Substitutions in a helical minibinder against a Roseateles response regulator receiver domain

The starting design was a 73-residue minibinder with three helices, all of which lay against the target, a response regulator receiver domain-containing protein from Roseateles. All structures and effects on binding described here came from a predictive model and were not measured at the bench.

Target sequence: MLNSATPTVLLVDDVPETLETLSAVLSADGFQVKTAGSAQEALELISREQPGALVSDLDMPGMNGYELARQVRSLYPDEVLLIALSGTLPSGKNALTNCFGFDHLLGKPVPVSVLEGLLRLENA

Starting design: SRRERIRNMSIAQLEEAIANGKELIAAKEAKLAEMKADAEGDPERIESLERMIAGMKEILKEMQEELARKRAA

Folding the sequences together gives this model.
């Protein structure tokens, strides 16, 4: 599903500074990046073009990242790499995360090298 | 599906996922309490977190039920 080594990555966070910073770093490292400031904006972008990966904050106003993930899985059951960001717990893949529809959960502040590793590995 | 993923988990995997799920829910409940105590709290964030916690608790309950089924089998 995902293209070669540089998938299209959709970043979702309601904090503009986080989007700008992470987008800049990923773009500089060769990723094709789109951003959304809300879950609703993310769904609009996804409806027009399926991303290779979605990286979303869980703790957003309105529709949260858990709800967004459920909608994405309804549209693309296994076709989009879903990575959740949370400031509440240390990162780690576990069965609960998979049951929420995410492939990975990363703690904030986002360890960019870990995120990029996941994005590249899932496209290999 | 979620139900299929849970059914395919071993007893050990269910035990670990339940423990981790309880910890995650507790952390989110603590955050919710902080947000509710903050006079400048954002109602949309509070409601969103409440729905997230409710969803997590439903999944936790499903895992606990499956664990009970596997232990009885």
């Amino acid at each position: 599903m995902l293209n070669s080594a540089t998938p299209t990555v959709l970043l979702v966070d309601d904090v503009p500074e986080t989007l700008e910073t992470l987008s800049a770093v990923l773009s500089a490292d060769g990723f094709q990046v789109k951003t959304a400031g809300s879950a609703q904006e993310a769904l609009e972008l996804i409806s027009r073009e399926q991303p290779g990966a979605l990286v979303s904050d869980l703790d957003m106003p309105g529709m949260n990242g858990y709800e967004l993930a459920r909608q994405v899985r309804s549209l693309y059951p296994d076709e989009v790499l879903l990575i959740a960001l949370s400031g509440t717990l240390p990162s780690g893949k576990n069965a609960l995360t998979n049951c929420f529809g995410f492939d990975h959960l990363l703690g904030k502040p986002v360890p960019v090298s870990v995120l990029e590793g996941l994005l590249r590995l899932e496209n290999a | 599906s979620r139900r299929e993923r849970i059914r395919n988990m071993s007893i050990a995997q269910l035990e670990e996922a339940i423990a981790n799920g309880k910890e995650l829910i507790a952390a989110k409940e603590a955050k919710l309490a902080e947000m509710k105590a903050d006079a400048e709290g954002d109602p949309e964030r509070i409601e969103s977190l409440e729905r997230m916690i409710a969803g997590m608790k439903e999944i936790l309950k499903e895992m606990q039920e499956e664990l009970a089924r596997k232990r009885a089998a």

The binder's third helix ran along the target loop from Leu58 to Asn64 and the helix that follows it. Binder Arg45, Ser48 and Arg51 made polar contacts there, while Met52, Met56 and Ile59 supplied packing. From the second helix, Leu24 rested on target Leu89 and Phe100, and Lys28 paired with target Asp59. The first helix lay near target Asp78 and Cys99. Each round applied one or two substitutions to the incumbent, the best design up to that point.

Round 1, R2Q/M56Y, ranked lower than the starting design. Binder Arg2, in the first helix, had packed on target Cys99 close to the like charge of target Arg70, and Met56, in the third, had packed on target Phe100. Glutamine removes that repulsion, while tyrosine replaces a flexible chain with a rigid ring. The variant could not be placed reliably on the target, and neither substitution could be singled out as the cause.

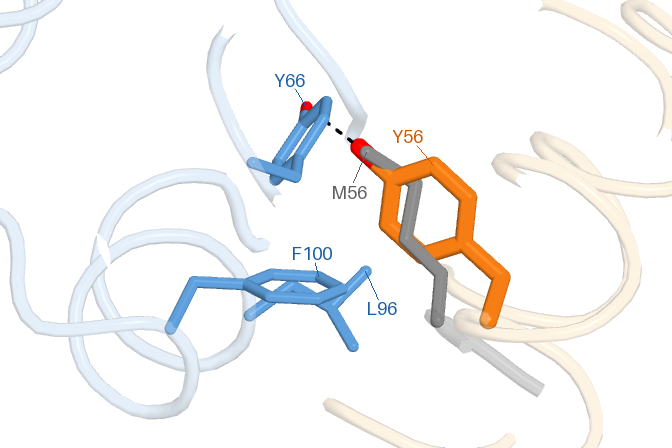
M56Y near target Tyr66, Leu96 and Phe100, with the old side chain in gray, the new one in orange and target residues in blue. Each close-up shows one of several predicted models, with close polar atoms joined by dashes; the description keeps to bonds found in a majority of the models.

In round 2, R45K was predicted to diminish binding. Binder Arg45 had formed a salt bridge with target Asp14, hydrogen-bonded to the backbone of target Asp59 and packed on Pro61. With lysine, no dependable pose emerged. Positive charge alone was apparently insufficient, perhaps because lysine lacks arginine's broad, flat end group.

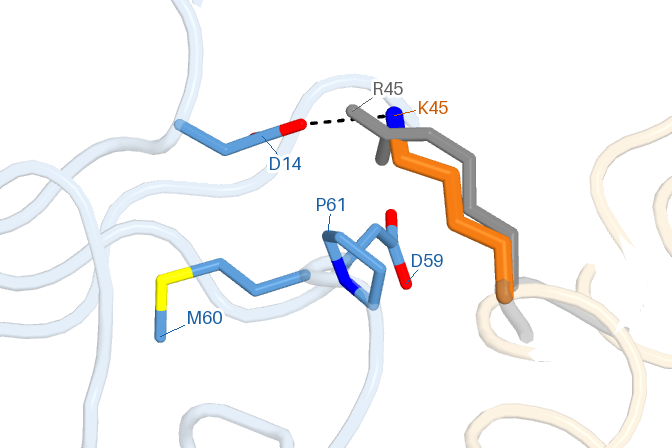
R45K beside target Asp14, Asp59, Met60 and Pro61.

Predicted affinity was lower for R5E/K28G in round 3. Binder Arg5 had paired with target Asp78 and bonded to the backbone of Asn98, while Lys28 had reached target Asp59, Ser86 and Thr88. Glutamate would put like charge near Asp78, and glycine both deletes a side chain and tends to weaken a helix. Either could account for the uncertain placement of this variant.

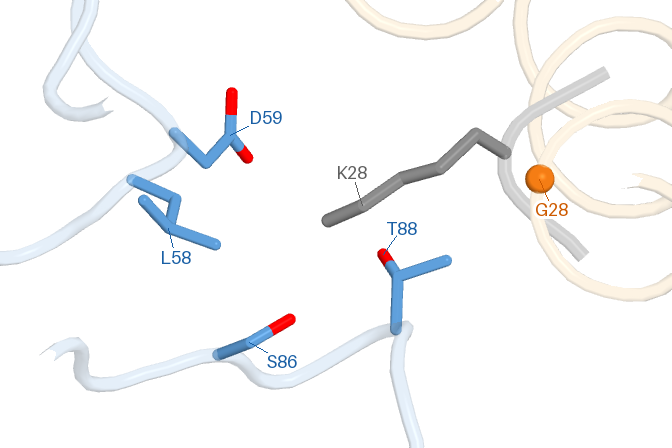
K28G with target Leu58, Asp59, Ser86 and Thr88.

Round 4 introduced R51Y, which ranked far lower. From the third helix, binder Arg51 had lain along target Glu67, formed a salt bridge with it and donated a hydrogen bond to the backbone of Gly62. Tyrosine offers bulk without the charge, and the model found no convincing complex for it.

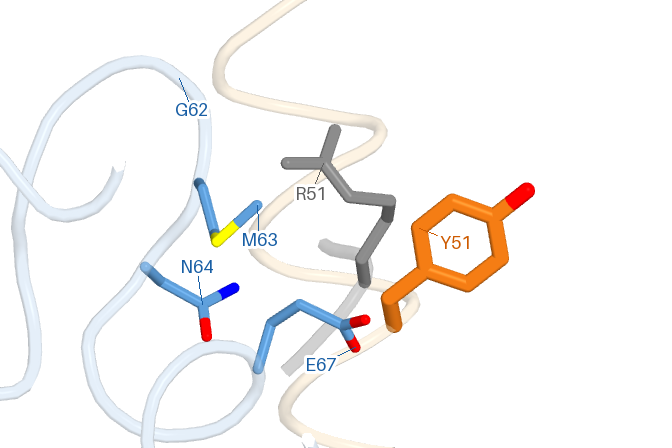
R51Y against target Gly62, Met63, Asn64 and Glu67.

S48T, in round 5, was predicted to diminish binding greatly. Binder Ser48 had nestled into the target loop, hydrogen-bonding to the backbone of Met60 and Gly62 and also to Asn64. Threonine keeps the hydroxyl and adds only a methyl group, yet its pose was unreliable. The site probably has little spare room, although threonine's poorer fit to helices may also have mattered.

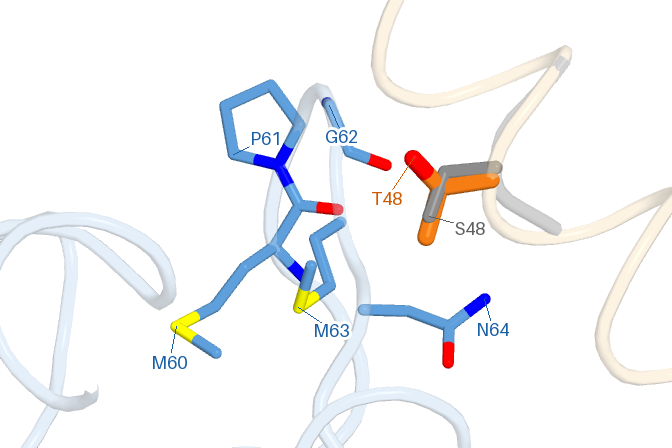
S48T laid onto the earlier design's pose, with target Met60 through Asn64.

Round 6, A27W/R45W, left predicted affinity about unchanged, and the incumbent stayed. Binder Ala27, in the second helix, had only grazed target Thr88, whereas Trp27 packed on it. Trp45 gave up the salt bridge to target Asp14 and the backbone hydrogen bond, lying instead across Asp59, Met60 and Pro61. Binder Glu16 gained a salt bridge with target Lys93, and Lys28 lost its bonds to target Ser86 and Thr88. New packing may have offset the polar losses, though neither tryptophan was tested alone.

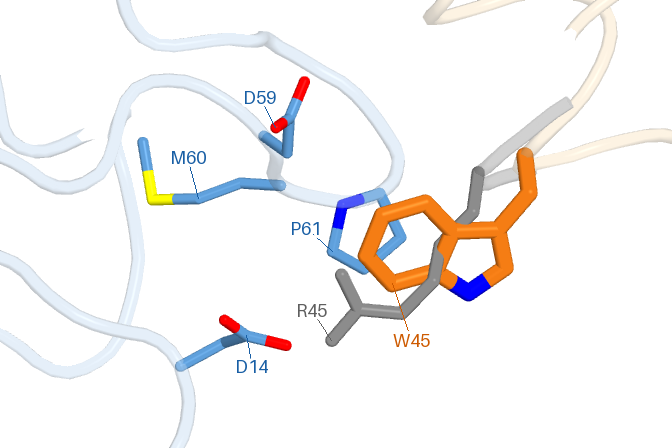
R45W over target Asp14, Asp59, Met60 and Pro61.

With R51H in round 7, predicted affinity was much lower. Histidine is shorter than arginine and mostly neutral, so it would be unlikely to engage both target Glu67 and the Gly62 backbone as binder Arg51 had. No trustworthy pose was available to check this.

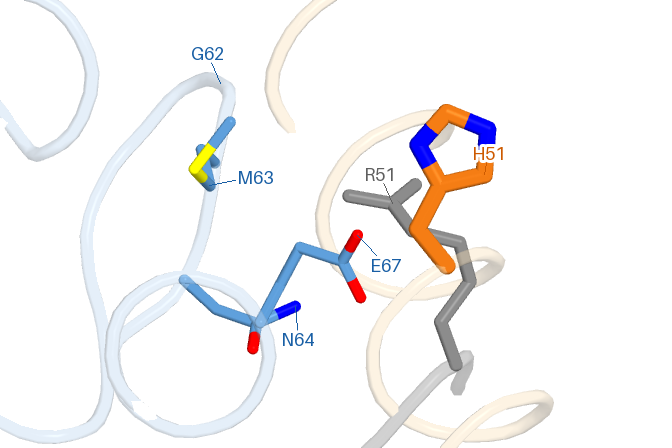
R51H near target Gly62, Met63, Asn64 and Glu67.

Round 8 tried R51N, and it ranked lower. Asparagine can donate hydrogen bonds, but it is short and cannot replace the salt bridge to target Glu67. The binding arrangement was again unresolved, which suggested that polarity alone was not enough at binder position 51.

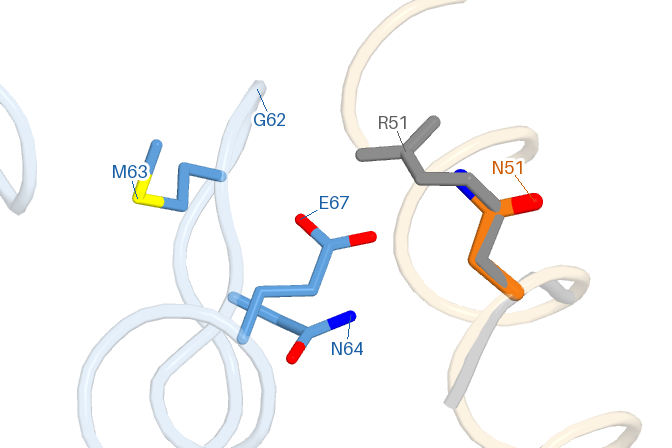
R51N alongside target Gly62, Met63, Asn64 and Glu67.

S48Y/R51Q ranked far below the incumbent in round 9. The pair altered neighbouring turns of the third helix that had both bonded to target Gly62, placing a large ring where serine had fitted and a neutral amide opposite target Glu67. The variant had no settled pose, and this round could not apportion the loss.

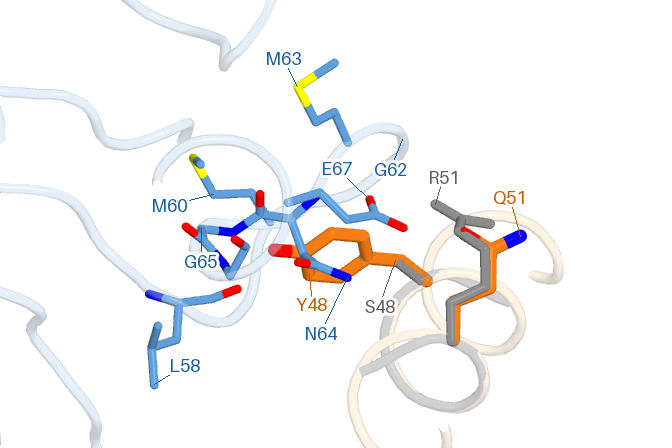
S48Y/R51Q laid onto the earlier design's pose, with target Leu58, Met60 and Gly62 through Glu67.

Round 10 tested S48Y alone, which was predicted to diminish binding sharply. The tyrosine was therefore sufficient to upset the modelled complex, even with binder Arg51 intact. Its hydroxyl sits too far out to mimic serine's bonds to target Met60, Gly62 and Asn64, consistent with a site that needs a very small side chain.

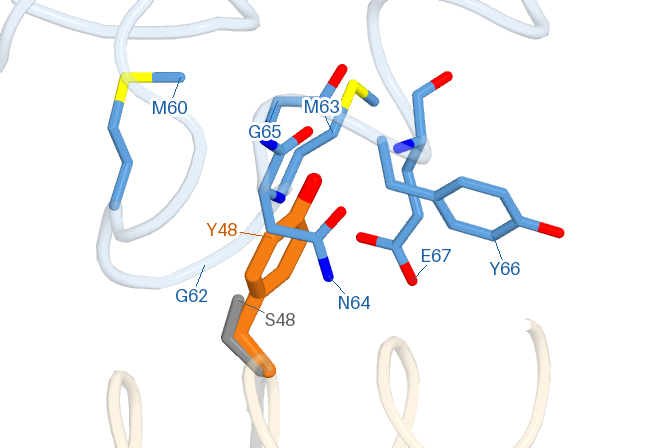
S48Y laid onto the earlier design's pose, with target Met60 and Gly62 through Glu67.

In round 11, I6L/R51E gave a far lower predicted affinity. Binder Ile6, in the first helix, had packed on target Cys99, and leucine is a mild replacement. Glu51 would turn the attraction to target Glu67 into repulsion. Given the earlier results at position 51, this was the likelier cause, but the substitutions were not separated and no firm pose was obtained.

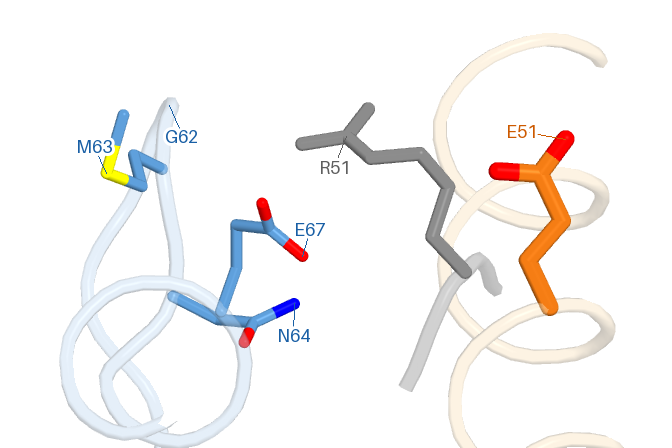
R51E facing target Gly62, Met63, Asn64 and Glu67.

G55M, in round 12, ranked about level with the incumbent and was not kept. Binder Gly55, in the third helix, had made only marginal contact with target Tyr66, while methionine packed on both Tyr66 and Glu67. However, the hydrogen bonds from binder Lys28 to target Ser86 and from binder Ser48 to target Asn64 disappeared. The added packing seemed to come at the expense of polar contacts elsewhere.

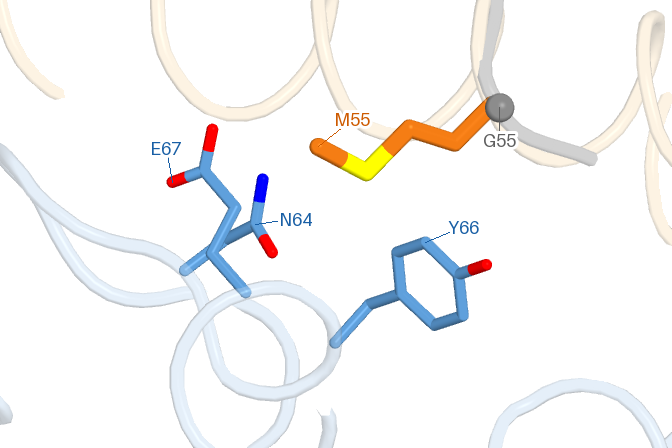
G55M next to target Asn64, Tyr66 and Glu67.

Round 13, R45I, was predicted to diminish binding severely, and the variant could not be positioned with any certainty. Isoleucine cannot supply arginine's bonds to target Asp14 and Asp59, and it has much less surface than tryptophan to lay over Pro61. Together with the lysine result, this hinted that binder position 45 benefits from a long side chain with a flat end.

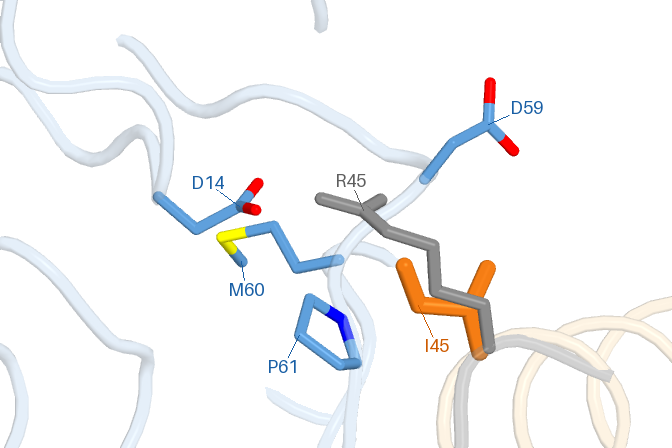
R45I laid onto the earlier design's pose, with target Asp14, Asp59, Met60 and Pro61.

N8R/M63Q ranked higher in round 14 and became the incumbent. In the first helix, binder Asn8 had made no lasting contact, whereas Arg8 formed a salt bridge with target Asp78. In the third, Met63 had just brushed target Leu96, and Gln63 had no consistent partner. Binder Asn20 also gained a hydrogen bond to target Lys93. The new charge pair was chemically sensible, but this round alone could not assign it the gain.

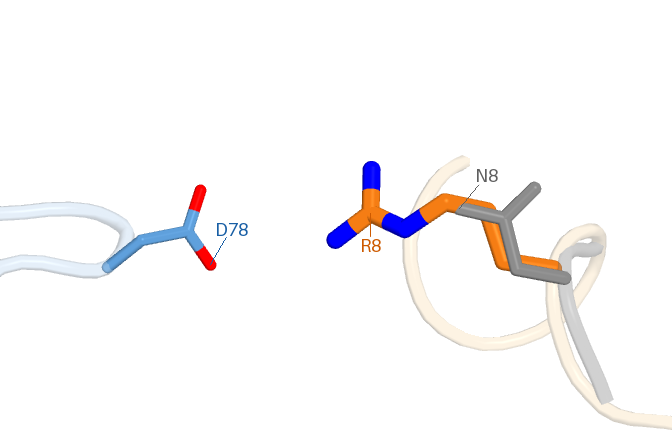
N8R and target Asp78, with the old binder laid onto the new pose.

Predicted affinity was lower after N20Q/G21F in round 15. In the second helix, Gln20 kept Asn20's packing on target Leu96 and added Pro90, but lost the bond to Lys93. Gly21 had hardly reached target Phe100, and Phe21 packed on Cys99 instead. Binder Leu24 moved from target Phe100 to Leu89, Ile25 left Phe100 as Met52 came onto it, and Arg8 lost target Asp78. The added bulk appeared to have displaced useful packing around Phe100.

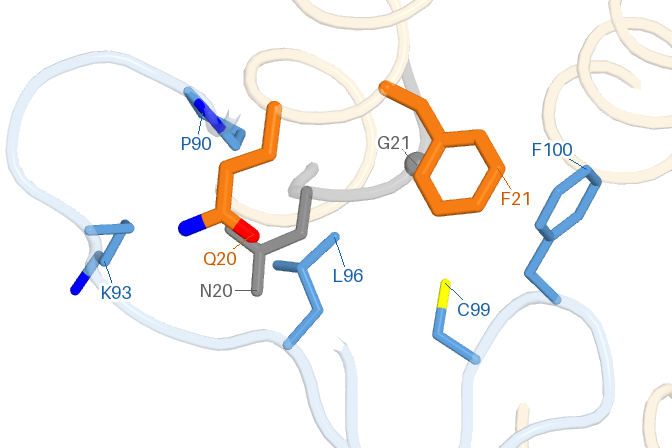
N20Q/G21F among target Pro90, Lys93, Leu96, Cys99 and Phe100.

Round 16, I59K, ranked far lower. Binder Ile59, in the third helix, had packed between target Tyr66 and Phe100, and with lysine the complex was no longer well defined. A long, positively charged side chain seemed to suit this spot poorly.

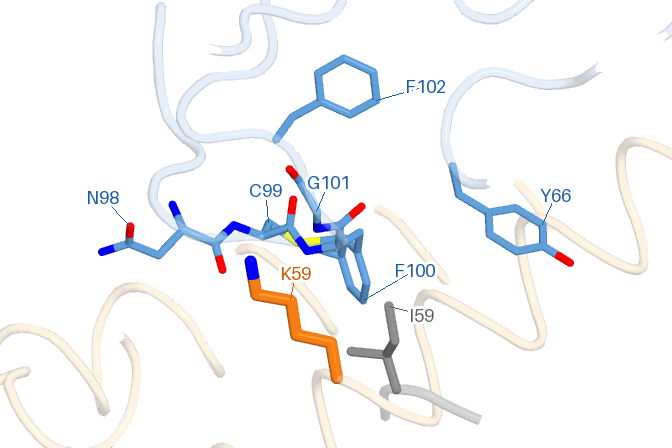
I59K near target Tyr66 and Asn98 through Phe102.

R8N, in round 17, was predicted to leave binding much as it was, so the incumbent kept Arg8. Restoring asparagine removed the salt bridge to target Asp78 at little apparent cost. Because this variant differed from the start only by M63Q, it pointed to that substitution as the main source of the gain in round 14. The contacts did not show why Gln63 would help.

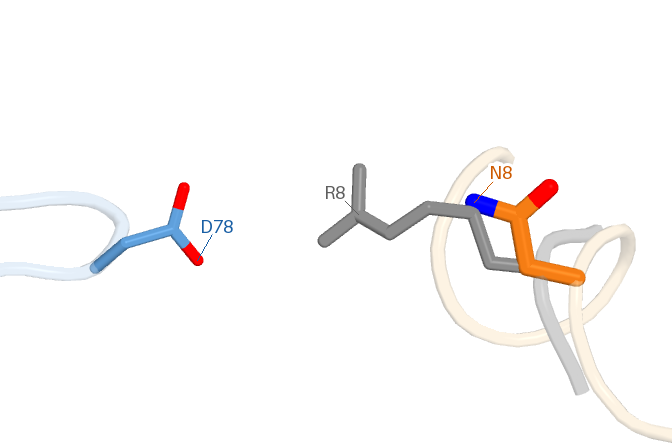
R8N beside target Asp78.

In round 18, I59D was predicted to boost binding greatly, and the variant became the incumbent. The new binder Asp59 still packed on target Phe100, no longer touched Tyr66 and formed no salt bridge, so its contacts did not explain the gain. The contrast with lysine suggested a preference for a short or negatively charged side chain. Hydrophobicity was evidently not required here.

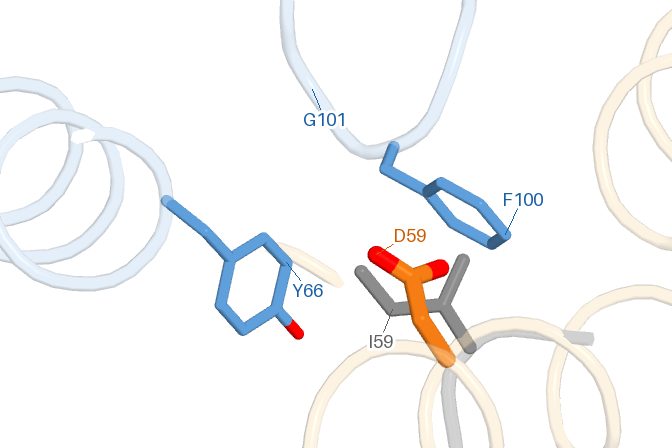
I59D with target Tyr66, Phe100 and Gly101.

Round 19, R45E/D59N, ranked far lower. Binder Glu45 lost arginine's bonds to target Asp14 and Asp59 and only skimmed Pro61. Binder Asn59 kept the packing on target Phe100, while Met56 lost contact with target Tyr66. An acid facing the target's aspartates was a plausible cause, but the removal of charge at binder position 59 could also have contributed.

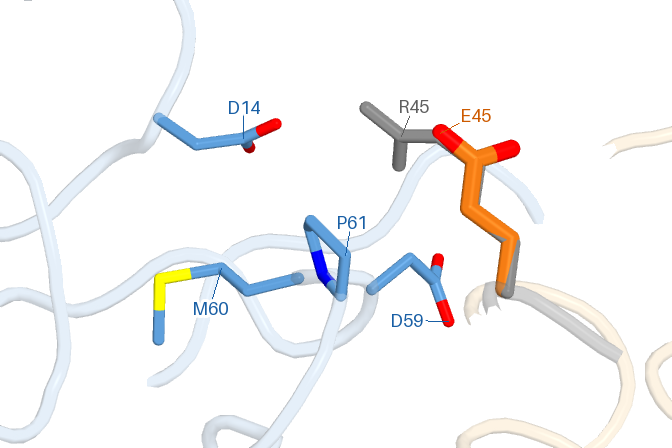
R45E opposite target Asp14, Asp59, Met60 and Pro61.

The best design overall was the one from round 18, carrying N8R/I59D/M63Q. It ranked far higher than the start, and its interface was predicted with confidence.

Final design: SRRERIRRMSIAQLEEAIANGKELIAAKEAKLAEMKADAEGDPERIESLERMIAGMKEDLKEQQEELARKRAA

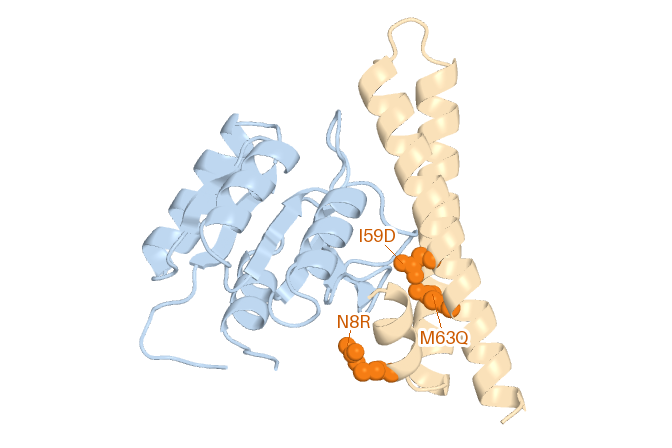
The final complex, with the target in pale blue, the binder in pale orange and side chains that differ from the start as orange spheres.

Against this target, the predictions favor a binder whose third helix grips the loop from target Asp59 to Asn64. That meant a small serine at binder position 48 to bond with the loop, Arg51 to pair with target Glu67, and Arg45 to reach target Asp14 and lie on Pro61. Tryptophan at 45 was tolerated in the one pairing tried. Binder Leu24, Ile25, Met52 and Met56 covered the patch around target Tyr66 and Phe100, while Lys28 and Arg5 met target Asp59 and Asp78, although none of these binder residues was varied alone. Beside that patch, the predictions strongly favor aspartate at binder position 59 and, by inference, glutamine at 63, with Arg8 optional. They argue against enlarging Ser48, replacing Arg51, using lysine or isoleucine at 45, putting lysine at 59, and probably placing acids opposite the target's acidic residues. Extra bulk at positions 21, 27 and 55 added contacts in the variants tried, but brought no predicted gain.